# Mutating a two-helix minibinder against a DUF2294 family protein

Target, a DUF2294 family protein from a Solirubrobacterales bacterium (possibly a single domain of it): MASTATRNGREISVEKEISRGIVAIYKEYLGRGPTTARTSITPHASVTTLEDSLTKAEGTLVAEGQEETVREIRRKFQSAMRADITALVEGVTGRKTCAFLSDHDTEPDVAIEAVVFEPEHRD

Starting binder, 63 residues: GVVFEPGMTQAEKNEKVFRYILRQDRRRRARASGAAREAVEDDIDQLRIMIDLLGLDLEDDDQ

Predicted starting complex, target first:
């Protein structure tokens, strides 16, 4: 049986569920989602990489030499998305989290969303 | 394209590029229908969010 999620008895891994949720959050905040999202979960963190997430406007800014403006825009969006991404990861994994680390590289257009888990519950 | 003049501040460059993009997207919207129009509306929504985040005051004047 699915070892990660039991919502419908099918094998939707927690990794896929987090990836889909982050894409949806990106679309909500940016108006577009990335074309690719991949999530890896370790004992310590949920890490999602996102490819091809620049909006058309951001692509134009980069083309006009304004990539620092794009980085500023992305820092603001990532700060705004923090609570939603954290809640998604906590909800899907059932784990508490203690840190959110987020960044974007405009070339080759890759973003990363890392959510660090609290150490395992003793109880 | 967008042409920058000597001595422009970064804020002025940002404003010029955003005005250009907004005008192009509005033209695309006027020509589009159905799913193509919805995609352009998404582009414009995203653009306005970025304008607000950067604190740019782009009045709705036509160029």
């Amino acid at each position: 049986m699915a070892s990660t999620a039991t919502r419908n008895g099918r094998e939707i891994s927690v990794e896929k569920e987090i990836s889909r949720g982050i894409v949806a959050i990106y679309k909500e905040y940016l108006g577009r989602g990335p074309t690719t999202a991949r999530t890896s979960i370790t004992p310590h963190a949920s890490v999602t990489t996102l490819e091809d997430s620049l909006t058309k406007a951001e692509g134009t800014l980069v083309a006009e030499g304004q990539e620092e403006t794009v980085r500023e825009i992305r820092r603001k969006f990532q700060s705004a998305m923090r609570a939603d991404i954290t809640a998604l990861v906590e909800g899907v994994t059932g784990r508490k989290t203690c840190a959110f680390l987020s960044d974007h590289d405009t070339e080759p257009d890759v973003a990363i969303e890392a959510v660090v888990f609290e150490p395992e519950h003793r109880d | 394209g967008v042409v920058f003049e000597p001595g422009m501040t970064q804020a002025e460059k940002n404003e010029k590029v955003f005005r250009y993009i907004l005008r192009q997207d509005r033209r695309r919207r006027a020509r589009a229908s159905g799913a193509a129009r919805e995609a352009v509306e998404d582009d414009i929504d995203q653009l306005r969010i970025m304008i607000d985040l950067l604190g740019l005051d782009l009045e709705d004047d036509d160029q």

The site was a mostly helical surface of the target, with hydrophobic Leu30, Leu61, Ile73 and Phe77 among polar residues such as Lys56, Glu64, Gln66 and Thr69. Binder helix 1 ran along the target from Lys56 to Thr69, while helix 2 lay against Leu30, Ile73 and Phe77.

All structures here were predictions, and every verdict on binding was computed from them rather than measured. Each mutant was compared with the parent sequence, meaning the best design up to that point. Mutation names always refer to the binder.

## Helix positions facing Gln66, Lys56 and Leu30

The first mutant, p.Lys13Phe, ranked worse than the parent sequence and was dropped. Lys13, in helix 1, had only grazed target Gln66, and with phenylalanine there the binder could not be placed reliably. An aromatic ring may have suited this polar edge less well than a flexible, charged chain.

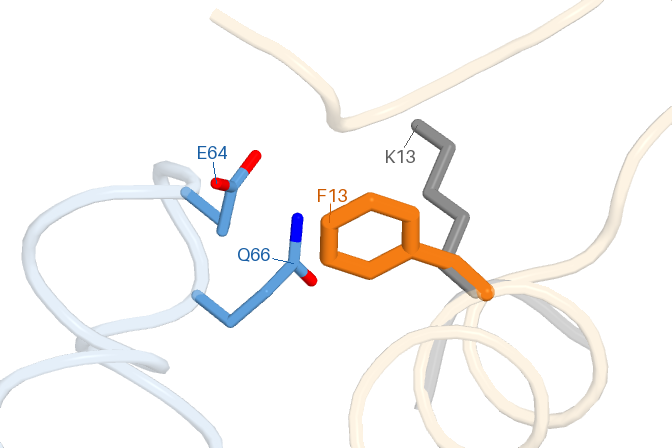
Position 13 in p.Lys13Phe, overlaid on the parent pose, with the old side chain gray, the new one orange and target Glu64 and Gln66 blue. Throughout, dashed lines are the polar contacts of just the one model drawn; the description keeps to bonds found in a majority of the models.

The calculation disfavored p.Asp43Tyr, in helix 2. Asp43 had made marginal contact with target Lys56, and the tyrosine mutant had no trustworthy pose. Losing a negative charge near that lysine, adding bulk, or both could have been responsible.

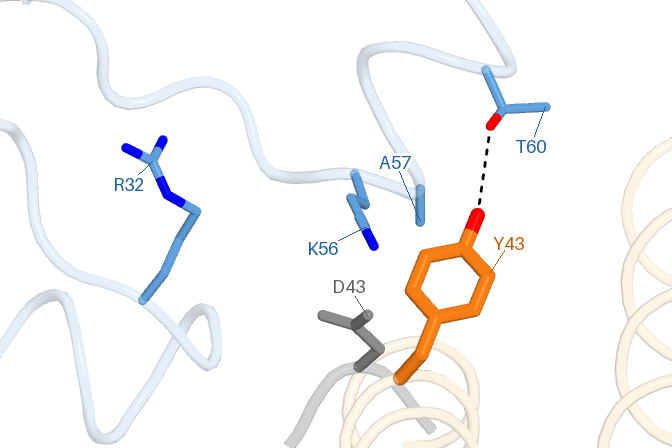
The p.Asp43Tyr mutation with target Arg32, Lys56, Ala57 and Thr60.

With p.Gln46Met, the modelled interaction got stronger. Gln46, in helix 2, had rested on target Leu30 and hydrogen-bonded to the backbone of Gly31. Methionine gave up that bond, kept Leu30 and also reached Phe77. A flexible, nonpolar chain apparently suited these hydrophobic neighbors better than an amide did. This mutant became the parent sequence.

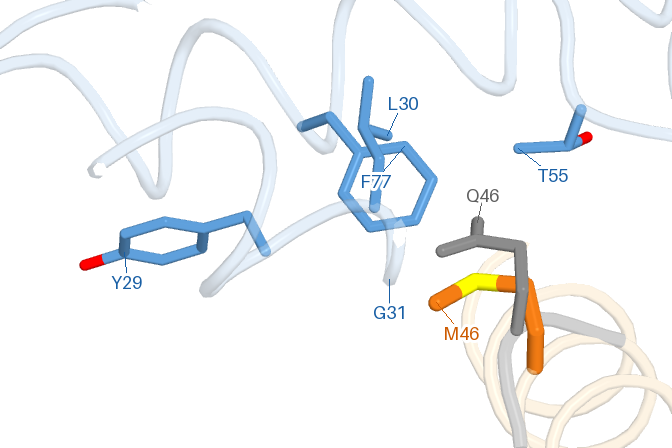
The p.Gln46Met mutation with target Tyr29, Leu30, Gly31, Thr55 and Phe77.

## The N-terminal loop and the helix faces

Together, p.Phe4Tyr and p.Leu54Pro ranked far worse. Phe4, in the N-terminal loop, had lain against target Gln66, and Leu54, in helix 2, against Thr69, Glu72 and Ile73. No dependable pose remained. Proline lacks the backbone NH that a helix needs and offers less packing surface than leucine, making it the likelier cause, although neither mutation was tested alone.

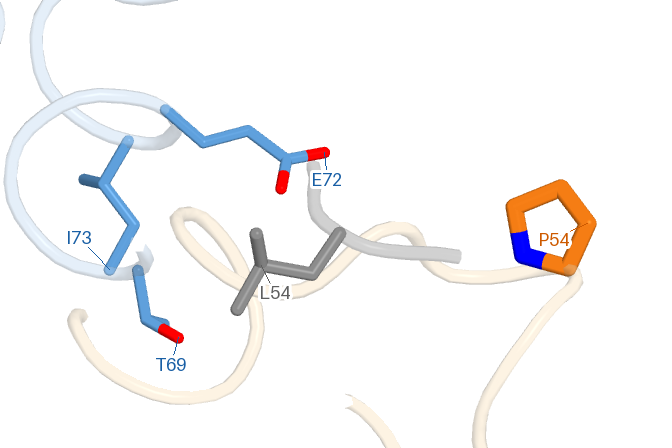
The p.Leu54Pro mutation overlaid on the parent pose, with target Thr69, Glu72 and Ile73.

Next came p.Asn14His, which the calculation strongly disfavored. Asn14, in helix 1, had both touched and hydrogen-bonded to target Thr69, whereas the histidine mutant's placement was uncertain. Histidine can form hydrogen bonds too, but its ring may have been too large or wrongly oriented for this spot.

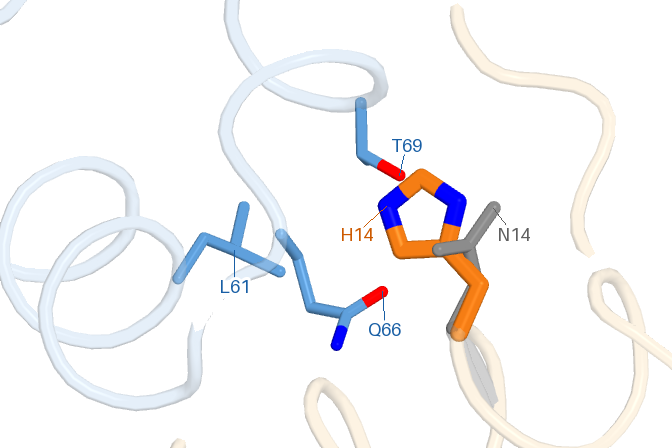
The p.Asn14His mutation overlaid on the parent pose, with target Leu61, Gln66 and Thr69.

Combining p.Val2Arg with p.Met50Gln weakened the modelled interaction. Val2, in the N-terminal loop, had leaned on target Glu64, and Met50, in helix 2, had nestled among Thr55, Glu58, Ile73 and Phe77. The mutant gave no credible pose, and so no evidence that arginine paired with Glu64. Putting an amide against Ile73 and Phe77 was plausibly costly, but the two effects could not be separated.

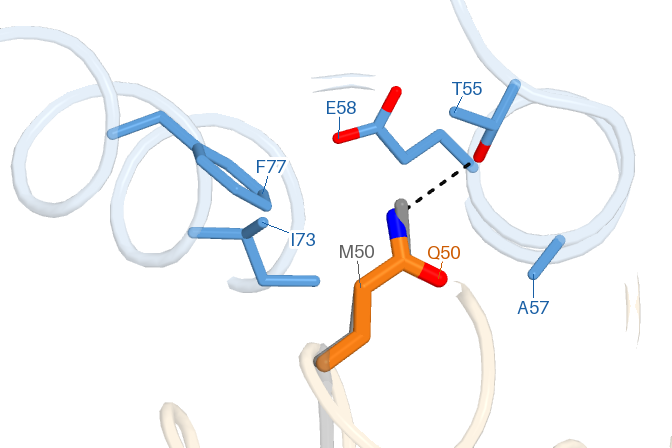
The p.Met50Gln mutation with target Thr55, Ala57, Glu58, Ile73 and Phe77.

The double mutant carrying p.Arg28Gln and p.Leu53Glu fell far below the parent sequence in rank. Arg28, in helix 1, had sat near the like charge of target Lys56, while Leu53, in helix 2, had covered Lys76 and Phe77. On paper, the pair removed a repulsion and offered Lys76 an acidic partner, yet the binder had no well-defined position. A carboxylate against Phe77 may have been unfavorable, or the arginine may have been useful.

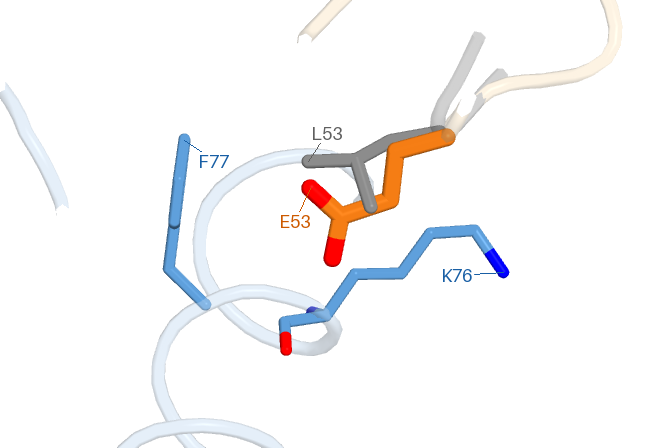
The p.Leu53Glu mutation overlaid on the parent pose, with target Lys76 and Phe77.

On its own, p.Arg28Phe made the modelled interaction much weaker. It also removed the positive charge near target Lys56, and again no reliable pose emerged. Both mutants lacking Arg28 had thus fared badly, suggesting that its long, polar chain contributed something that outweighed any repulsion. The contacts did not reveal what.

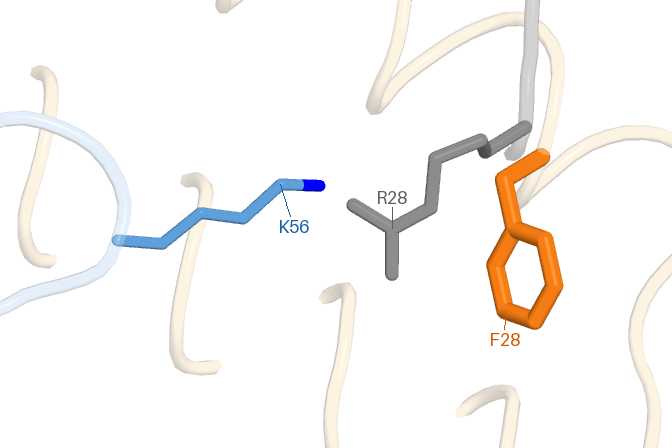
The p.Arg28Phe mutation with target Lys56.

The ranking was about the same for p.Phe4Met, so the parent sequence stayed. Where phenylalanine had packed against target Gln66, methionine only brushed it. That loop contact seemed to contribute little.

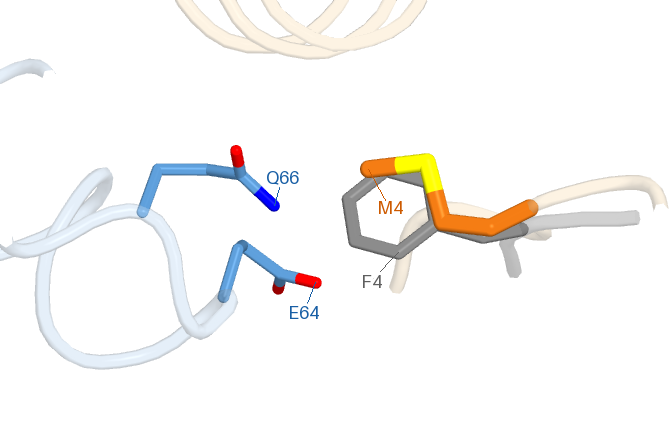
The p.Phe4Met mutation with target Glu64 and Gln66.

The p.Asp43Trp mutant was heavily disfavored by the calculation. Like tyrosine, tryptophan replaced a small acid at the fringe of target Lys56 and left the pose unresolved. The larger ring brought the larger setback, consistent with limited room, although both mutants also lost the charge.

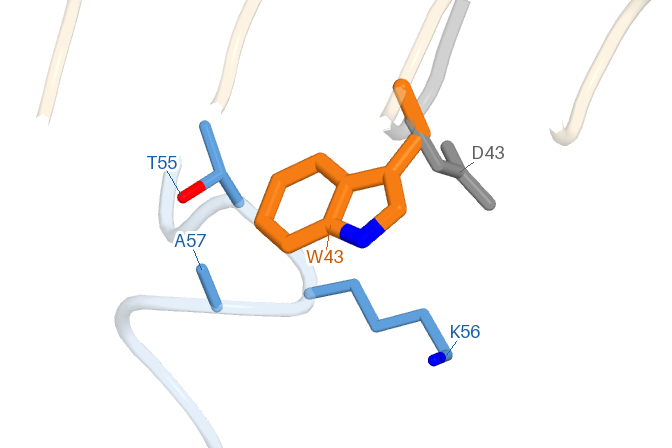
The p.Asp43Trp mutation overlaid on the parent pose, with target Thr55, Lys56 and Ala57.

For p.Asn14Thr, the ranking improved. Threonine preserved the packing and hydrogen bond that asparagine had made with target Thr69, and added a hydrogen bond to Gln66. Elsewhere, binder Phe4 stopped packing on Gln66 and binder Gln10 lost a hydrogen bond to Thr69. Taken with the histidine result, this suggested that position 14 suited a compact polar side chain. The mutation joined Met46 in the parent sequence.

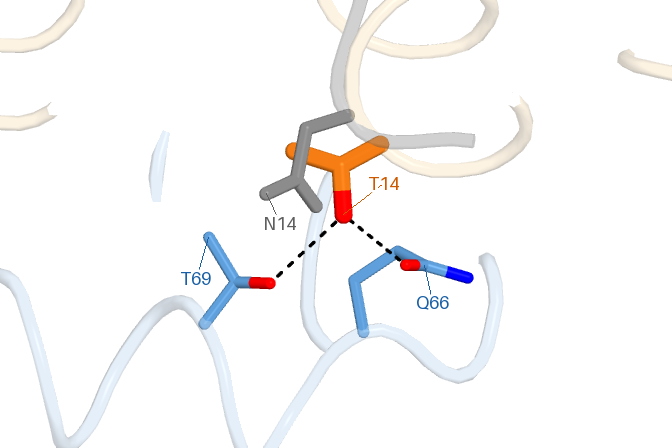
The p.Asn14Thr mutation with target Gln66 and Thr69.

## The rim of the interface and beyond

The calculation favored the pair p.Ala39Glu and p.Asp45Arg, and both were carried forward. Neither helix 2 position touched the target consistently before or after, so contacts did not explain the gain. Changes in helix stability or surface charge were possible reasons, and neither mutation could be credited individually.

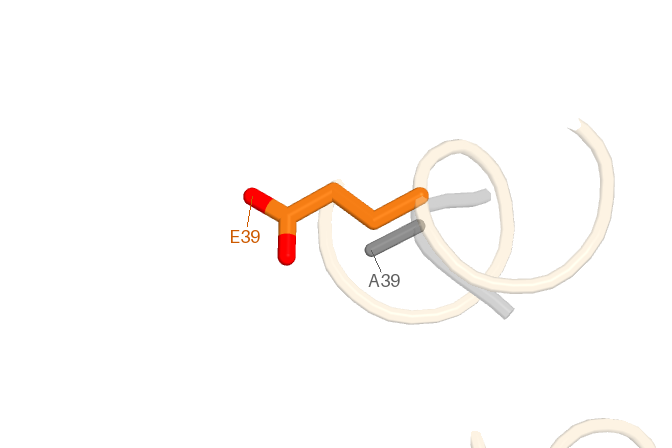
The p.Ala39Glu mutation, with no target residue near enough to draw.

Shortening a helix 2 side chain through p.Leu47Ala strengthened the modelled interaction. Leucine and alanine alike only skimmed target Ala57, and the differences appeared elsewhere. Binder Arg28 now packed against target Lys56 and binder Leu54 against Thr69, while binder Asp43 lost a salt bridge that it had by then formed with Lys56. The smaller residue may have let the helices settle differently on the target. Ala47 entered the parent sequence.

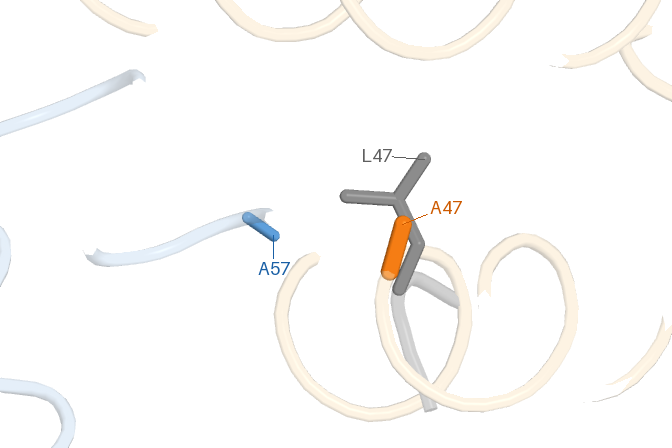
The p.Leu47Ala mutation with target Ala57.

The calculation was essentially indifferent to p.Glu59Ala, which was not kept. This position in the C-terminal tail had no persistent target contact with either residue, and its charge appeared dispensable.

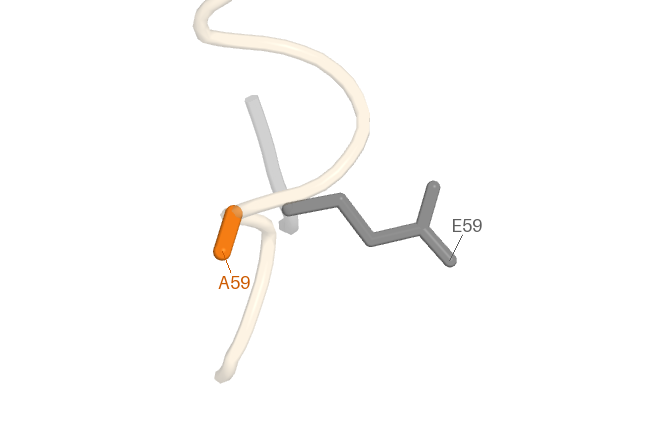
The p.Glu59Ala mutation, with no target residue in range.

In helix 1, p.Arg31Ala left the modelled interaction about as strong as before and was set aside. Neither arginine nor alanine engaged the target steadily. Unlike Arg28, about one turn away, this arginine seemed replaceable.

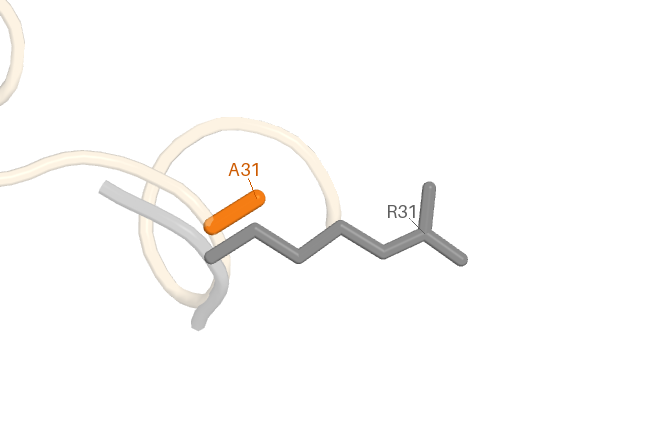
The p.Arg31Ala mutation, with no target residue close enough to show.

Also in helix 1, p.Leu22Arg ranked much worse. Leu22 had made no lasting contact with the target, yet the arginine mutant could not be positioned with confidence. Interface contacts offered no explanation. The leucine may have helped hold the binder's own helices together, a role that a charged chain would fill poorly.

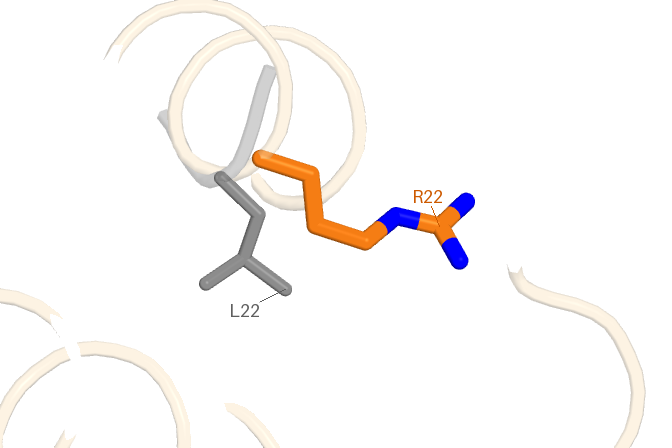
The p.Leu22Arg mutation overlaid on the parent pose, with no target residue nearby to draw.

## Around Lys56 and Leu30

Introducing p.Asp25Asn with p.Arg48Asn made no appreciable difference to the ranking, and the parent sequence was retained. In helix 1, position 25 lost its faint contact with target Lys56, while position 48 in helix 2 had no steady target contact either way. Binder Glu39 and Asp43 gained salt bridges to Lys56, and binder Arg28 ceased to pack against it. The lysine apparently could change partners with little net effect.

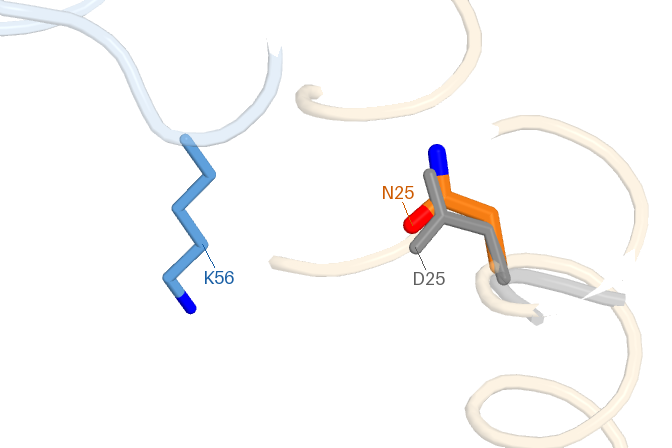
The p.Asp25Asn mutation with target Lys56.

With p.Met46Val, the modelled interaction got weaker, so methionine stayed. Both side chains packed on target Leu30, methionine's only clear partner in this parent sequence, and the contacts alone did not account for the loss. Valine is shorter, and its branching near the backbone makes it a poorer helix former. Since methionine outranked both glutamine and valine, reach and nonpolar character probably mattered together.

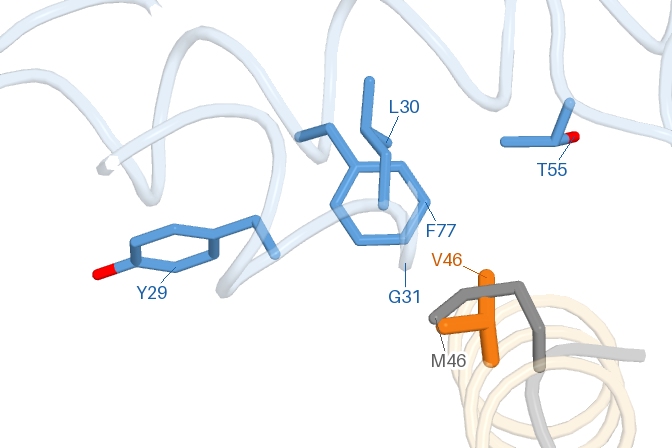
The p.Met46Val mutation with target Tyr29, Leu30, Gly31, Thr55 and Phe77.

## The interface as a whole

The best design carried p.Asn14Thr, p.Ala39Glu, p.Asp45Arg, p.Gln46Met and p.Leu47Ala. It ranked far better than the starting binder, and its interface was predicted with confidence.

Final binder: GVVFEPGMTQAEKTEKVFRYILRQDRRRRARASGAAREEVEDDIRMARIMIDLLGLDLEDDDQ

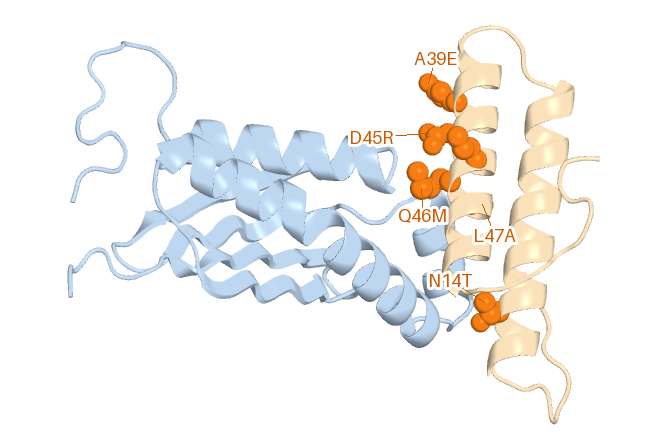
The final complex, with the target pale blue, the binder pale orange and side chains that differ from the start as orange spheres.

The predictions favored a nonpolar face on binder helix 2. In the final model, Met46 lay on target Leu30, Met50 among Thr55, Glu58, Ile73 and Phe77, Leu53 on Lys76 and Phe77, and Leu54 on Thr69, Glu72 and Ile73. Position 46 did best with a long, flexible hydrophobic chain, and neighboring position 47 with alanine rather than leucine. Polar residues or proline at positions 50, 53 and 54 were disfavored, though they were tested only in double mutants.

On helix 1, the calculation favored a small polar residue at position 14. There Thr14 hydrogen-bonded to target Thr69 in the final model, alongside binder Gln10, which bonded to Gln66 and Thr69. Binder Val17, Phe18, Tyr20 and Ile21, none of them varied, covered target Ala57, Thr60, Leu61 and Glu64. From the loop, binder Val2 touched Glu64 and hydrogen-bonded to it through the backbone.

At the rim, the predictions favored keeping binder Arg28 despite the like charge of target Lys56, and extra salt bridges to that lysine came with no clear gain. Away from the target, they favored retaining Leu22 and adding Glu39 with Arg45. The mutations to avoid, by these calculations, included aromatic rings at binder positions 13, 14, 28 and 43, and arginine in place of Leu22.